The target, a DUF1214 domain-containing protein from Microbacterium: MTLYGPFVQAANDGRIGWLADEYLTISERLRRTLEWLDAHKDYTYSIWRGADPTRTDGYLEPANGSFMQAAGSAEAMTVEVRLPGPDGEHHLYTVGRPESADGATTLIPMSDDRAVRVFSNEVFTADEAAVIFYTFYLTEGVSQPYVLRELDLAQDLSEER

The starting design, an 85-residue minibinder: NAIYTELAQLARYLNRVMNASEKTKRKGGTKEGKEILIEAFEEIIERLEKLLKELKEDDEIAKAARAIMEMNLEKAKEYAEKVKQ

This is the structural model for those sequences.
Amino acid sequence: MTLYGPFVQAANDGRIGWLADEYLTISERLRRTLEWLDAHKDYTYSIWRGADPTRTDGYLEPANGSFMQAAGSAEAMTVEVRLPGPDGEHHLYTVGRPESADGATTLIPMSDDRAVRVFSNEVFTADEAAVIFYTFYLTEGVSQPYVLRELDLAQDLSEER
Amino acid sequence: NAIYTELAQLARYLNRVMNASEKTKRKGGTKEGKEILIEAFEEIIERLEKLLKELKEDDEIAKAARAIMEMNLEKAKEYAEKVKQ
């Protein structure tokens, strides 16, 4: 029996497949992929646990509905995570640092015609995001000190650029 | 390849719209909020259908992309139908 994964990646170049540690550790592969985001051609990167690691195409569906996705550039990206919330249902959150911003927001491009508005404490470099992604890979969660803010309807649909 | 780039972007956007739809179902939604969701799903459906027509390659990467386009199209249609009910 061949085992793949257990995580799947989706890069902005449209390649979807099992996340592998061939030639690089998973941690380094995550960091390098996030470093390629440029908010111009390469906007997004996502990972999730694949539904069936015993099949080459078992990645087509997530195993449990949780995922992590980034948008933006190596210098300024968002990290969003879908996890079970307090009610046991999955919710989509944006990750942030624990300090509360004074209400200042910024737009982070997620495609050539859409952007997401977040607070300044919710913007990460590729190095910071890589740590958050690797924690999700290991635990399927987000660790302290990071906090989660559930997106509202307007932010869920993103602003036009 | 521009098709694959747009697929990745649409898949990410679909995740957000599906989440918004699930929130609306849990909390109750306004007529205006539901109309916004339906419009978003219909845009995603239209763009995915266009990508399926444009994708001509038949190598392993294209086969996987086509499968993902079809899966996302099915999800978008299912969610749009649920919002309309």
């Amino acid at each position: 029996m061949t085992l793949y994964g257990p995580f799947v990646q989706a890069a902005n170049d449209g390649r979807i497949g099992w996340l592998a540690d061939e030639y690089l550790t998973i941690s380094e592969r995550l960091r390098r992929t996030l470093e390629w985001l440029d908010a111009h051609k390469d906007y997004t990167y996502s990972i999730w646990r694949g539904a069936d690691p015993t099949r080459t195409d078992g990645y087509l569906e997530p195993a449990n509905g949780s995922f992590m996705q980034a948008a933006g550039s190596a210098e300024a990206m968002t990290v969003e995570v879908r996890l079970p919330g307090p009610d046991g249902e999955h919710h989509l959150y944006t990750v942030g640092r624990p300090e509360s911003a004074d209400g200042a927001t910024t737009l982070i491009p997620m495609s050539d015609d859409r952007a997401v508005r977040v607070f300044s404490n919710e913007v990460f470099t590729a190095d910071e995001a890589a740590v958050i992604f690797y924690t999700f890979y290991l635990t399927e969660g987000v660790s302290q000190p990071y906090v989660l803010r559930e997106l509202d309807l307007a932010q869920d649909l993103s602003e036009e650029r | 390849n521009a098709i694959y780039t747009e697929l990745a972007q649409l898949a990410r956007y679909l995740n957000r719209v599906m989440n918004a739809s699930e929130k609306t179902k849990r909390k109750g939604g306004t007529k205006e909020g539901k109309e916004i969701l339906i419009e978003a799903f219909e845009e995603i459906i239209e763009r995915l259908e266009k990508l399926l027509k444009e994708l001509k390659e038949d190598d392993e990467i294209a086969k996987a992309a086509r499968a993902i386009m079809e899966m996302n199209l099915e999800k978008a249609k299912e969610y749009a139908e649920k919002v309309k009910q």

The site spans target strands and the loops beside them. Binder helix 1 supplies most of the interface, running from target Gly14, across Gln69, Glu80 and Met110, to a stretch containing Leu151, Asp156 and Leu157. Helix 2 forms salt bridges with target Asp113 and Arg114, while helix 3 rests against target Ile16 and Leu60.

All structures and binding effects here are computed, and none has been tested by experiment. Each mutant is compared with the parent sequence, meaning the best binder design up to that point.

A20I is predicted to improve binding greatly. On helix 1, the small Ala20 touches only target Asp156, whereas isoleucine also reaches Leu151, Leu153 and Leu157. Covering these leucines with a larger hydrophobic side chain probably explains the gain, and the mutation enters the parent sequence.

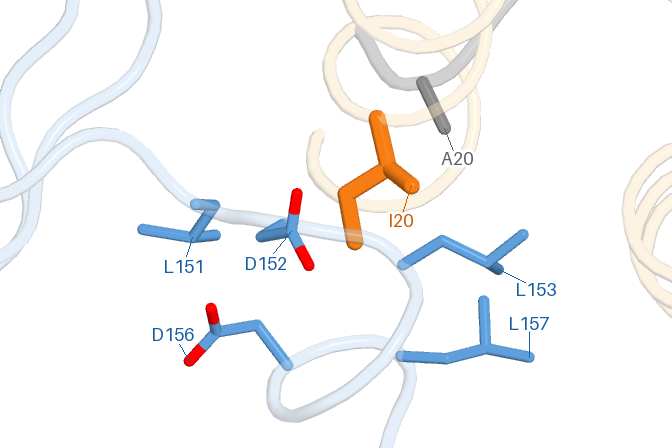
A20I beside target Leu151, Leu153, Asp156 and Leu157, with the old side chain gray, the new one orange and target residues blue. Dashes in these pictures mark polar contacts in a single prediction; some don't hold up in repeat predictions, and the text doesn't count them.

With Y13M + M71H, predicted affinity is much lower. In the parent sequence, Tyr13 on helix 1 lies against target Met110 and hydrogen bonds to Arg114, while Met71 on helix 3 only grazes target Leu60 and Glu61. The mutant cannot be placed reliably on the target. Losing the tyrosine is a plausible cause, though the two mutations cannot be separated.

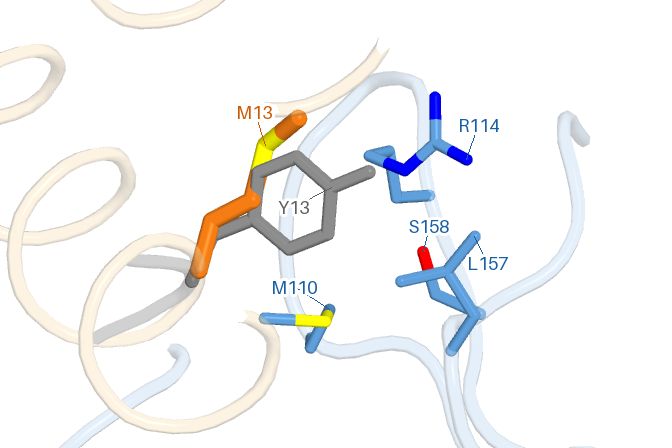
Y13M, overlaid on the parent's pose, near target Met110 and Arg114.

A11G + I20L is predicted to bind far worse. Binder position 11 makes no lasting target contact as either residue, but glycine can destabilize a helix. Leu20 keeps target Leu153 and Leu157 while losing Leu151 and Asp156. A more flexible helix, a poorer fit or both could be responsible.

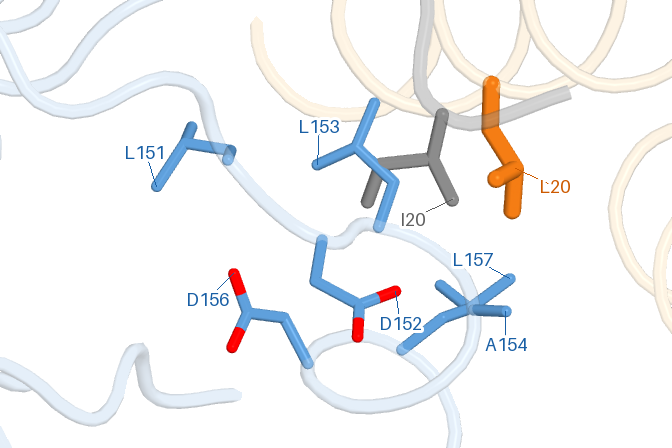
I20L among target Leu151, Leu153, Asp156 and Leu157.

K23G + R47E leaves predicted affinity about the same. Glycine at position 23 of helix 1 gives up the salt bridge to target Asp152. On helix 2, Glu47 pairs with target Arg114 but sits near the like charge of Asp113, the arginine's former partner. Gains and losses may cancel, and neither mutation is kept.

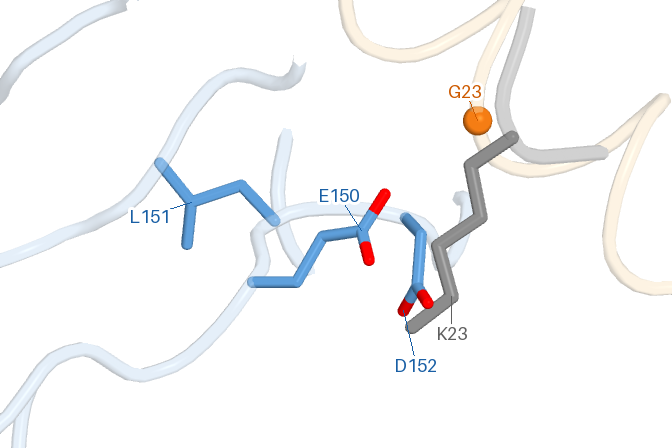
K23G next to target Glu150, Leu151 and Asp152.

N19L is predicted to weaken binding sharply. Asn19 on helix 1 hydrogen bonds to target Arg82 and touches Leu92, and the mutant has no dependable bound arrangement. Leucine's side chain cannot form hydrogen bonds, which suggests that polarity matters here.

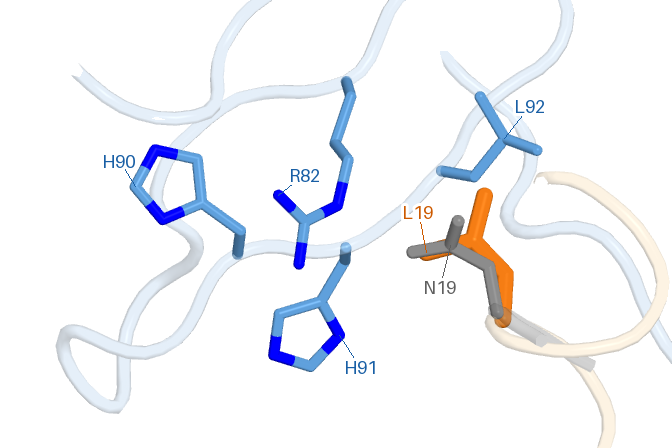
N19L, overlaid on the parent's pose, near target Arg82 and Leu92.

For K23Y, predicted affinity is far lower. The tyrosine lies against target Glu150 and Asp152 without lysine's salt bridge. Since the Gly23 mutant also lacks that bridge and holds level, albeit with a second mutation, a bulky ring between acidic residues may be the greater problem.

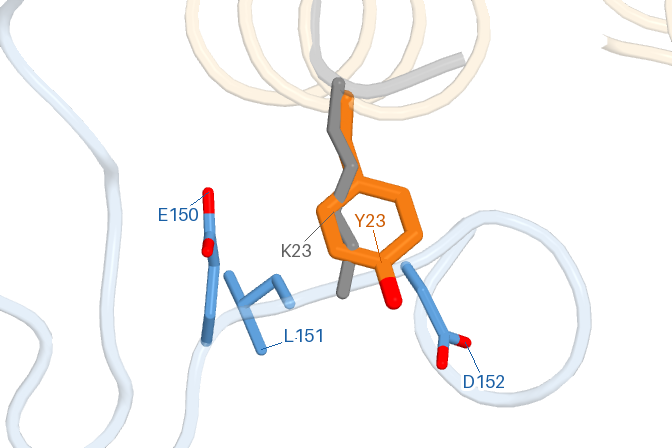
K23Y alongside target Glu150, Leu151 and Asp152.

I20A + L37F is predicted to impair binding severely. It removes the isoleucine that covers the target leucines and enlarges Leu37 on helix 2, which touches target Leu153. The modeled complex is too uncertain to show new contacts. Undoing A20I is a likely cost, while the phenylalanine's share is unknown.

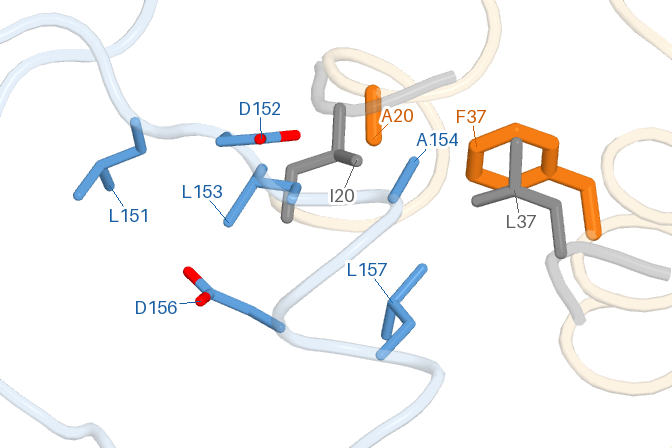
I20A + L37F with target Leu151, Leu153, Asp156 and Leu157.

M71Y is predicted to strengthen binding. Where methionine on helix 3 only brushes the target, tyrosine settles against Leu60 and hydrogen bonds to Glu61. A ring tipped with a hydroxyl seems well suited to these neighboring nonpolar and acidic residues. The parent sequence now carries A20I + M71Y.

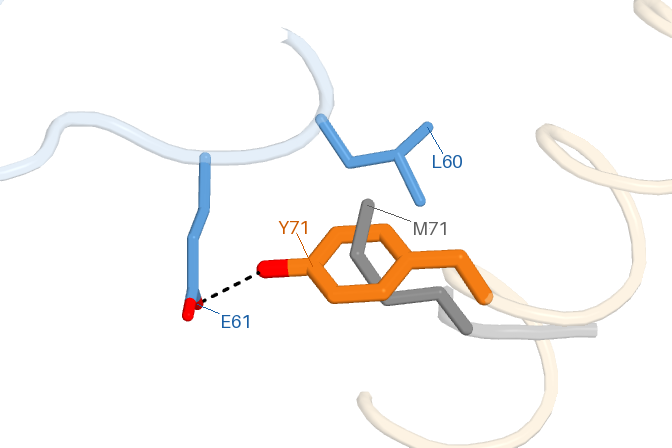
M71Y beside target Leu60 and Glu61.

T5W + N15D is predicted to bind much worse. On helix 1, Thr5 skims target Asn12, Asp13 and Lys41, while Asn15 rests on target Phe67 and hydrogen bonds to Gln69. No reliable placement emerges for the mutant. Tryptophan may crowd the edge of the site, or aspartate may put a charge where a neutral amide fits better.

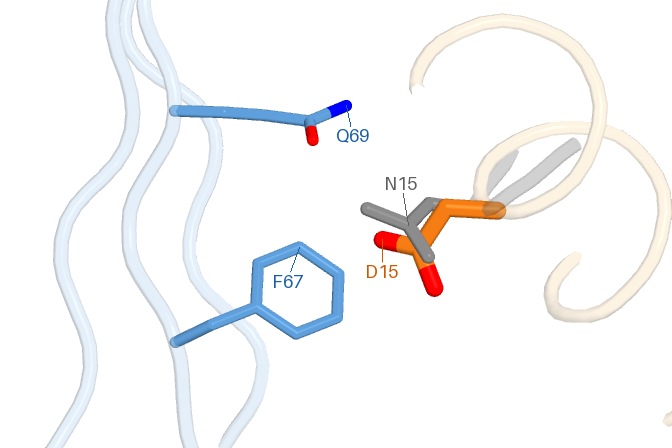
N15D, overlaid on the parent's pose, near target Phe67 and Gln69.

T5Y alone is predicted to weaken binding greatly. Tyrosine makes fuller contact with target Asp13 and Lys41 than threonine does, but farther along the helix, binder Arg16 and Ile20 both lose target Leu151. Perhaps the large ring shifts how the helix sits, so that added local contact costs more elsewhere.

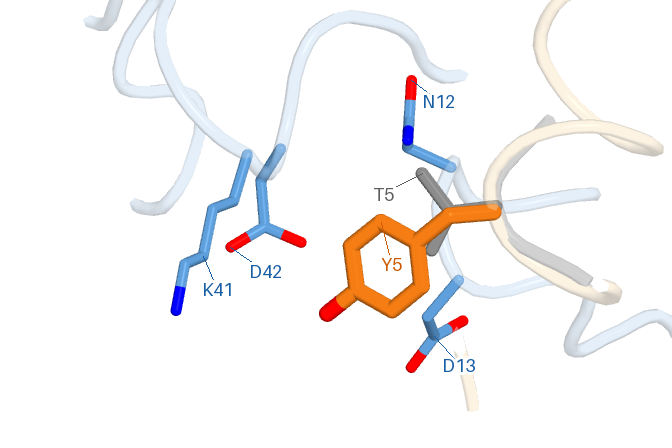
T5Y near target Asn12, Asp13 and Lys41.

Predicted affinity is much lower for Y4F + R16Q. Tyr4, near the start of helix 1, has only glancing contacts. Binder Arg16, however, forms a salt bridge with target Glu80, hydrogen bonds to the Asp156 backbone and touches Met110, Val116 and Leu151. The mutant's position on the target is unresolved. The shorter, uncharged glutamine is the likelier cause, although it is not tested alone.

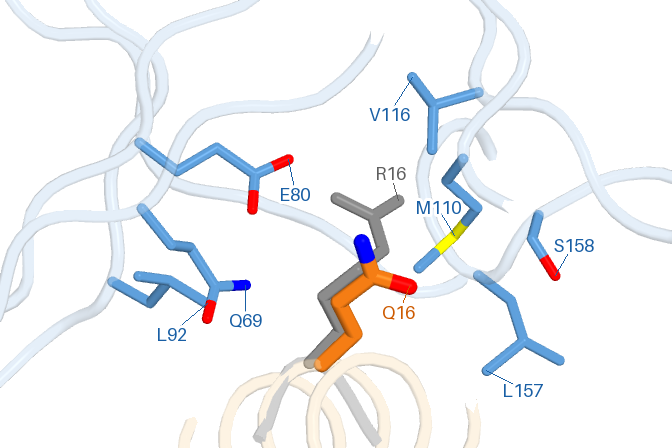
R16Q, overlaid on the parent's pose, near target Glu80, Met110 and Val116.

R12F + K23N is predicted to bind better. On helix 1, Phe12 keeps arginine's contacts with target Thr44 and Gln69, loses Ser46, and adds Ala70, Ala71 and Met110, while its backbone hydrogen bonds to Gln69. Binder Asn23 trades the salt bridge with target Asp152 for a hydrogen bond to the Leu151 backbone. The ring plausibly suits its largely nonpolar surroundings, but either mutation could drive the gain. Both join the parent sequence.

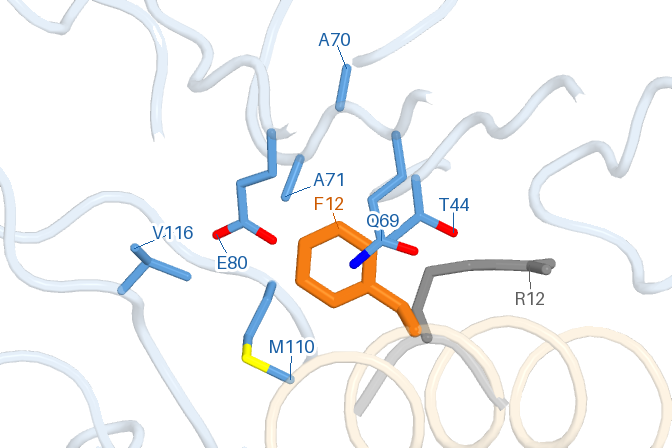
R12F among target Thr44, Gln69, Ala70, Ala71 and Met110.

T5I + I68V makes little difference to predicted binding. Binder Ile5 touches target Asp13 and Lys41, as Tyr5 does, but the Leu151 contacts survive, consistent with a size limit at position 5. On helix 3, Val68 retains target Ile16 and loses Tyr59. The parent sequence stays as it is.

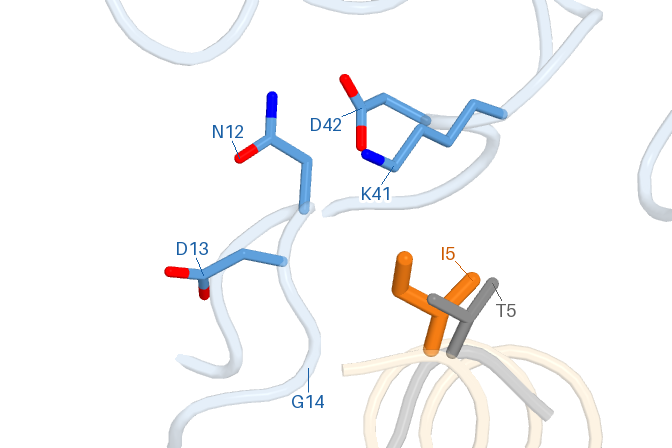
T5I near target Asn12, Asp13 and Lys41.

With A8L + I36E, predicted affinity is essentially unchanged. Leu8 on helix 1 exchanges alanine's contact with target Asn12 for Ala10, Gly14 and Thr44. On helix 2, Glu36 leans on target Leu157, which isoleucine only grazes. The extra contact brings no evident net benefit, and the pair is not carried forward.

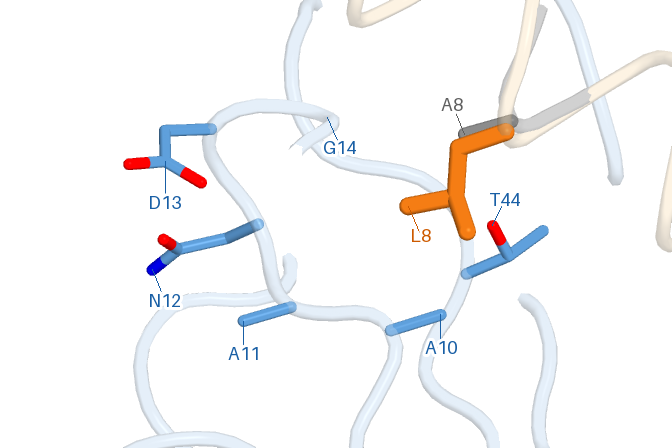
A8L beside target Ala10, Asn12, Gly14 and Thr44.

Q9Y + I20A is predicted to impair binding greatly. On helix 1, Gln9 touches target Tyr43 and Ser111, whereas tyrosine meets Met110 and Ser111 and hydrogen bonds to Arg114. Binder Ala20 retains only target Leu153. Uncovering the leucine patch probably outweighs anything the tyrosine adds, though Q9Y may carry a cost of its own.

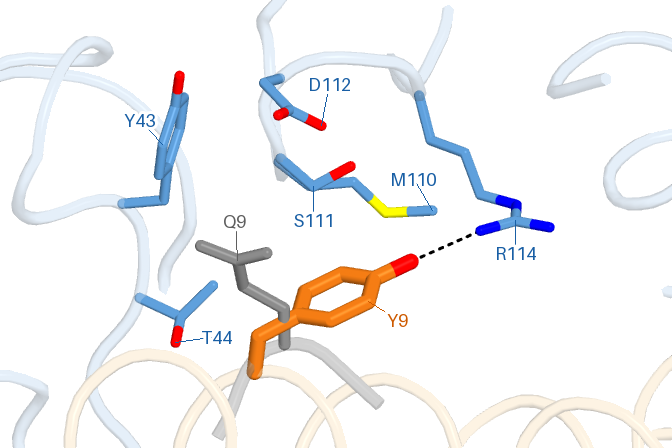
Q9Y among target Tyr43, Met110, Ser111 and Arg114.

The best design overall carries R12F + A20I + K23N + M71Y and is predicted to bind far better than the start, with a confidently modeled interface: NAIYTELAQLAFYLNRVMNISENTKRKGGTKEGKEILIEAFEEIIERLEKLLKELKEDDEIAKAARAIMEYNLEKAKEYAEKVKQ

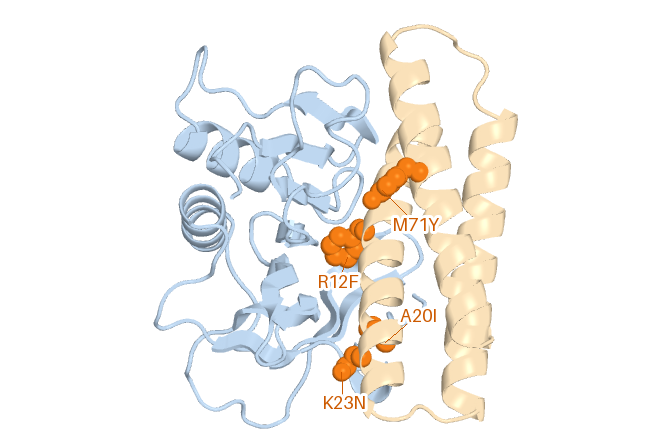
The final complex, with the target pale blue, the binder pale orange and the side chains of R12F + A20I + K23N + M71Y as orange spheres.

For this target, the predictions favor an interface carried by binder helix 1, with isoleucine at position 20 covering target Leu151, Leu153 and Leu157. On helix 3, they favor tyrosine at 71 against target Leu60 and Glu61. Single mutations support both choices, whereas an aromatic phenylalanine at 12 and a small, polar asparagine at 23 are supported only as a pair.

They also favor keeping the binder's polar contacts: Asn19 with target Arg82 and, on the less direct evidence of double mutants, Arg16 with target Glu80, Asn15 with target Gln69 and Tyr13 with target Arg114. They argue against alanine at 20, leucine at 19 and bulky rings at 5 or 23, and more tentatively against leucine at 20 or glycine at 11.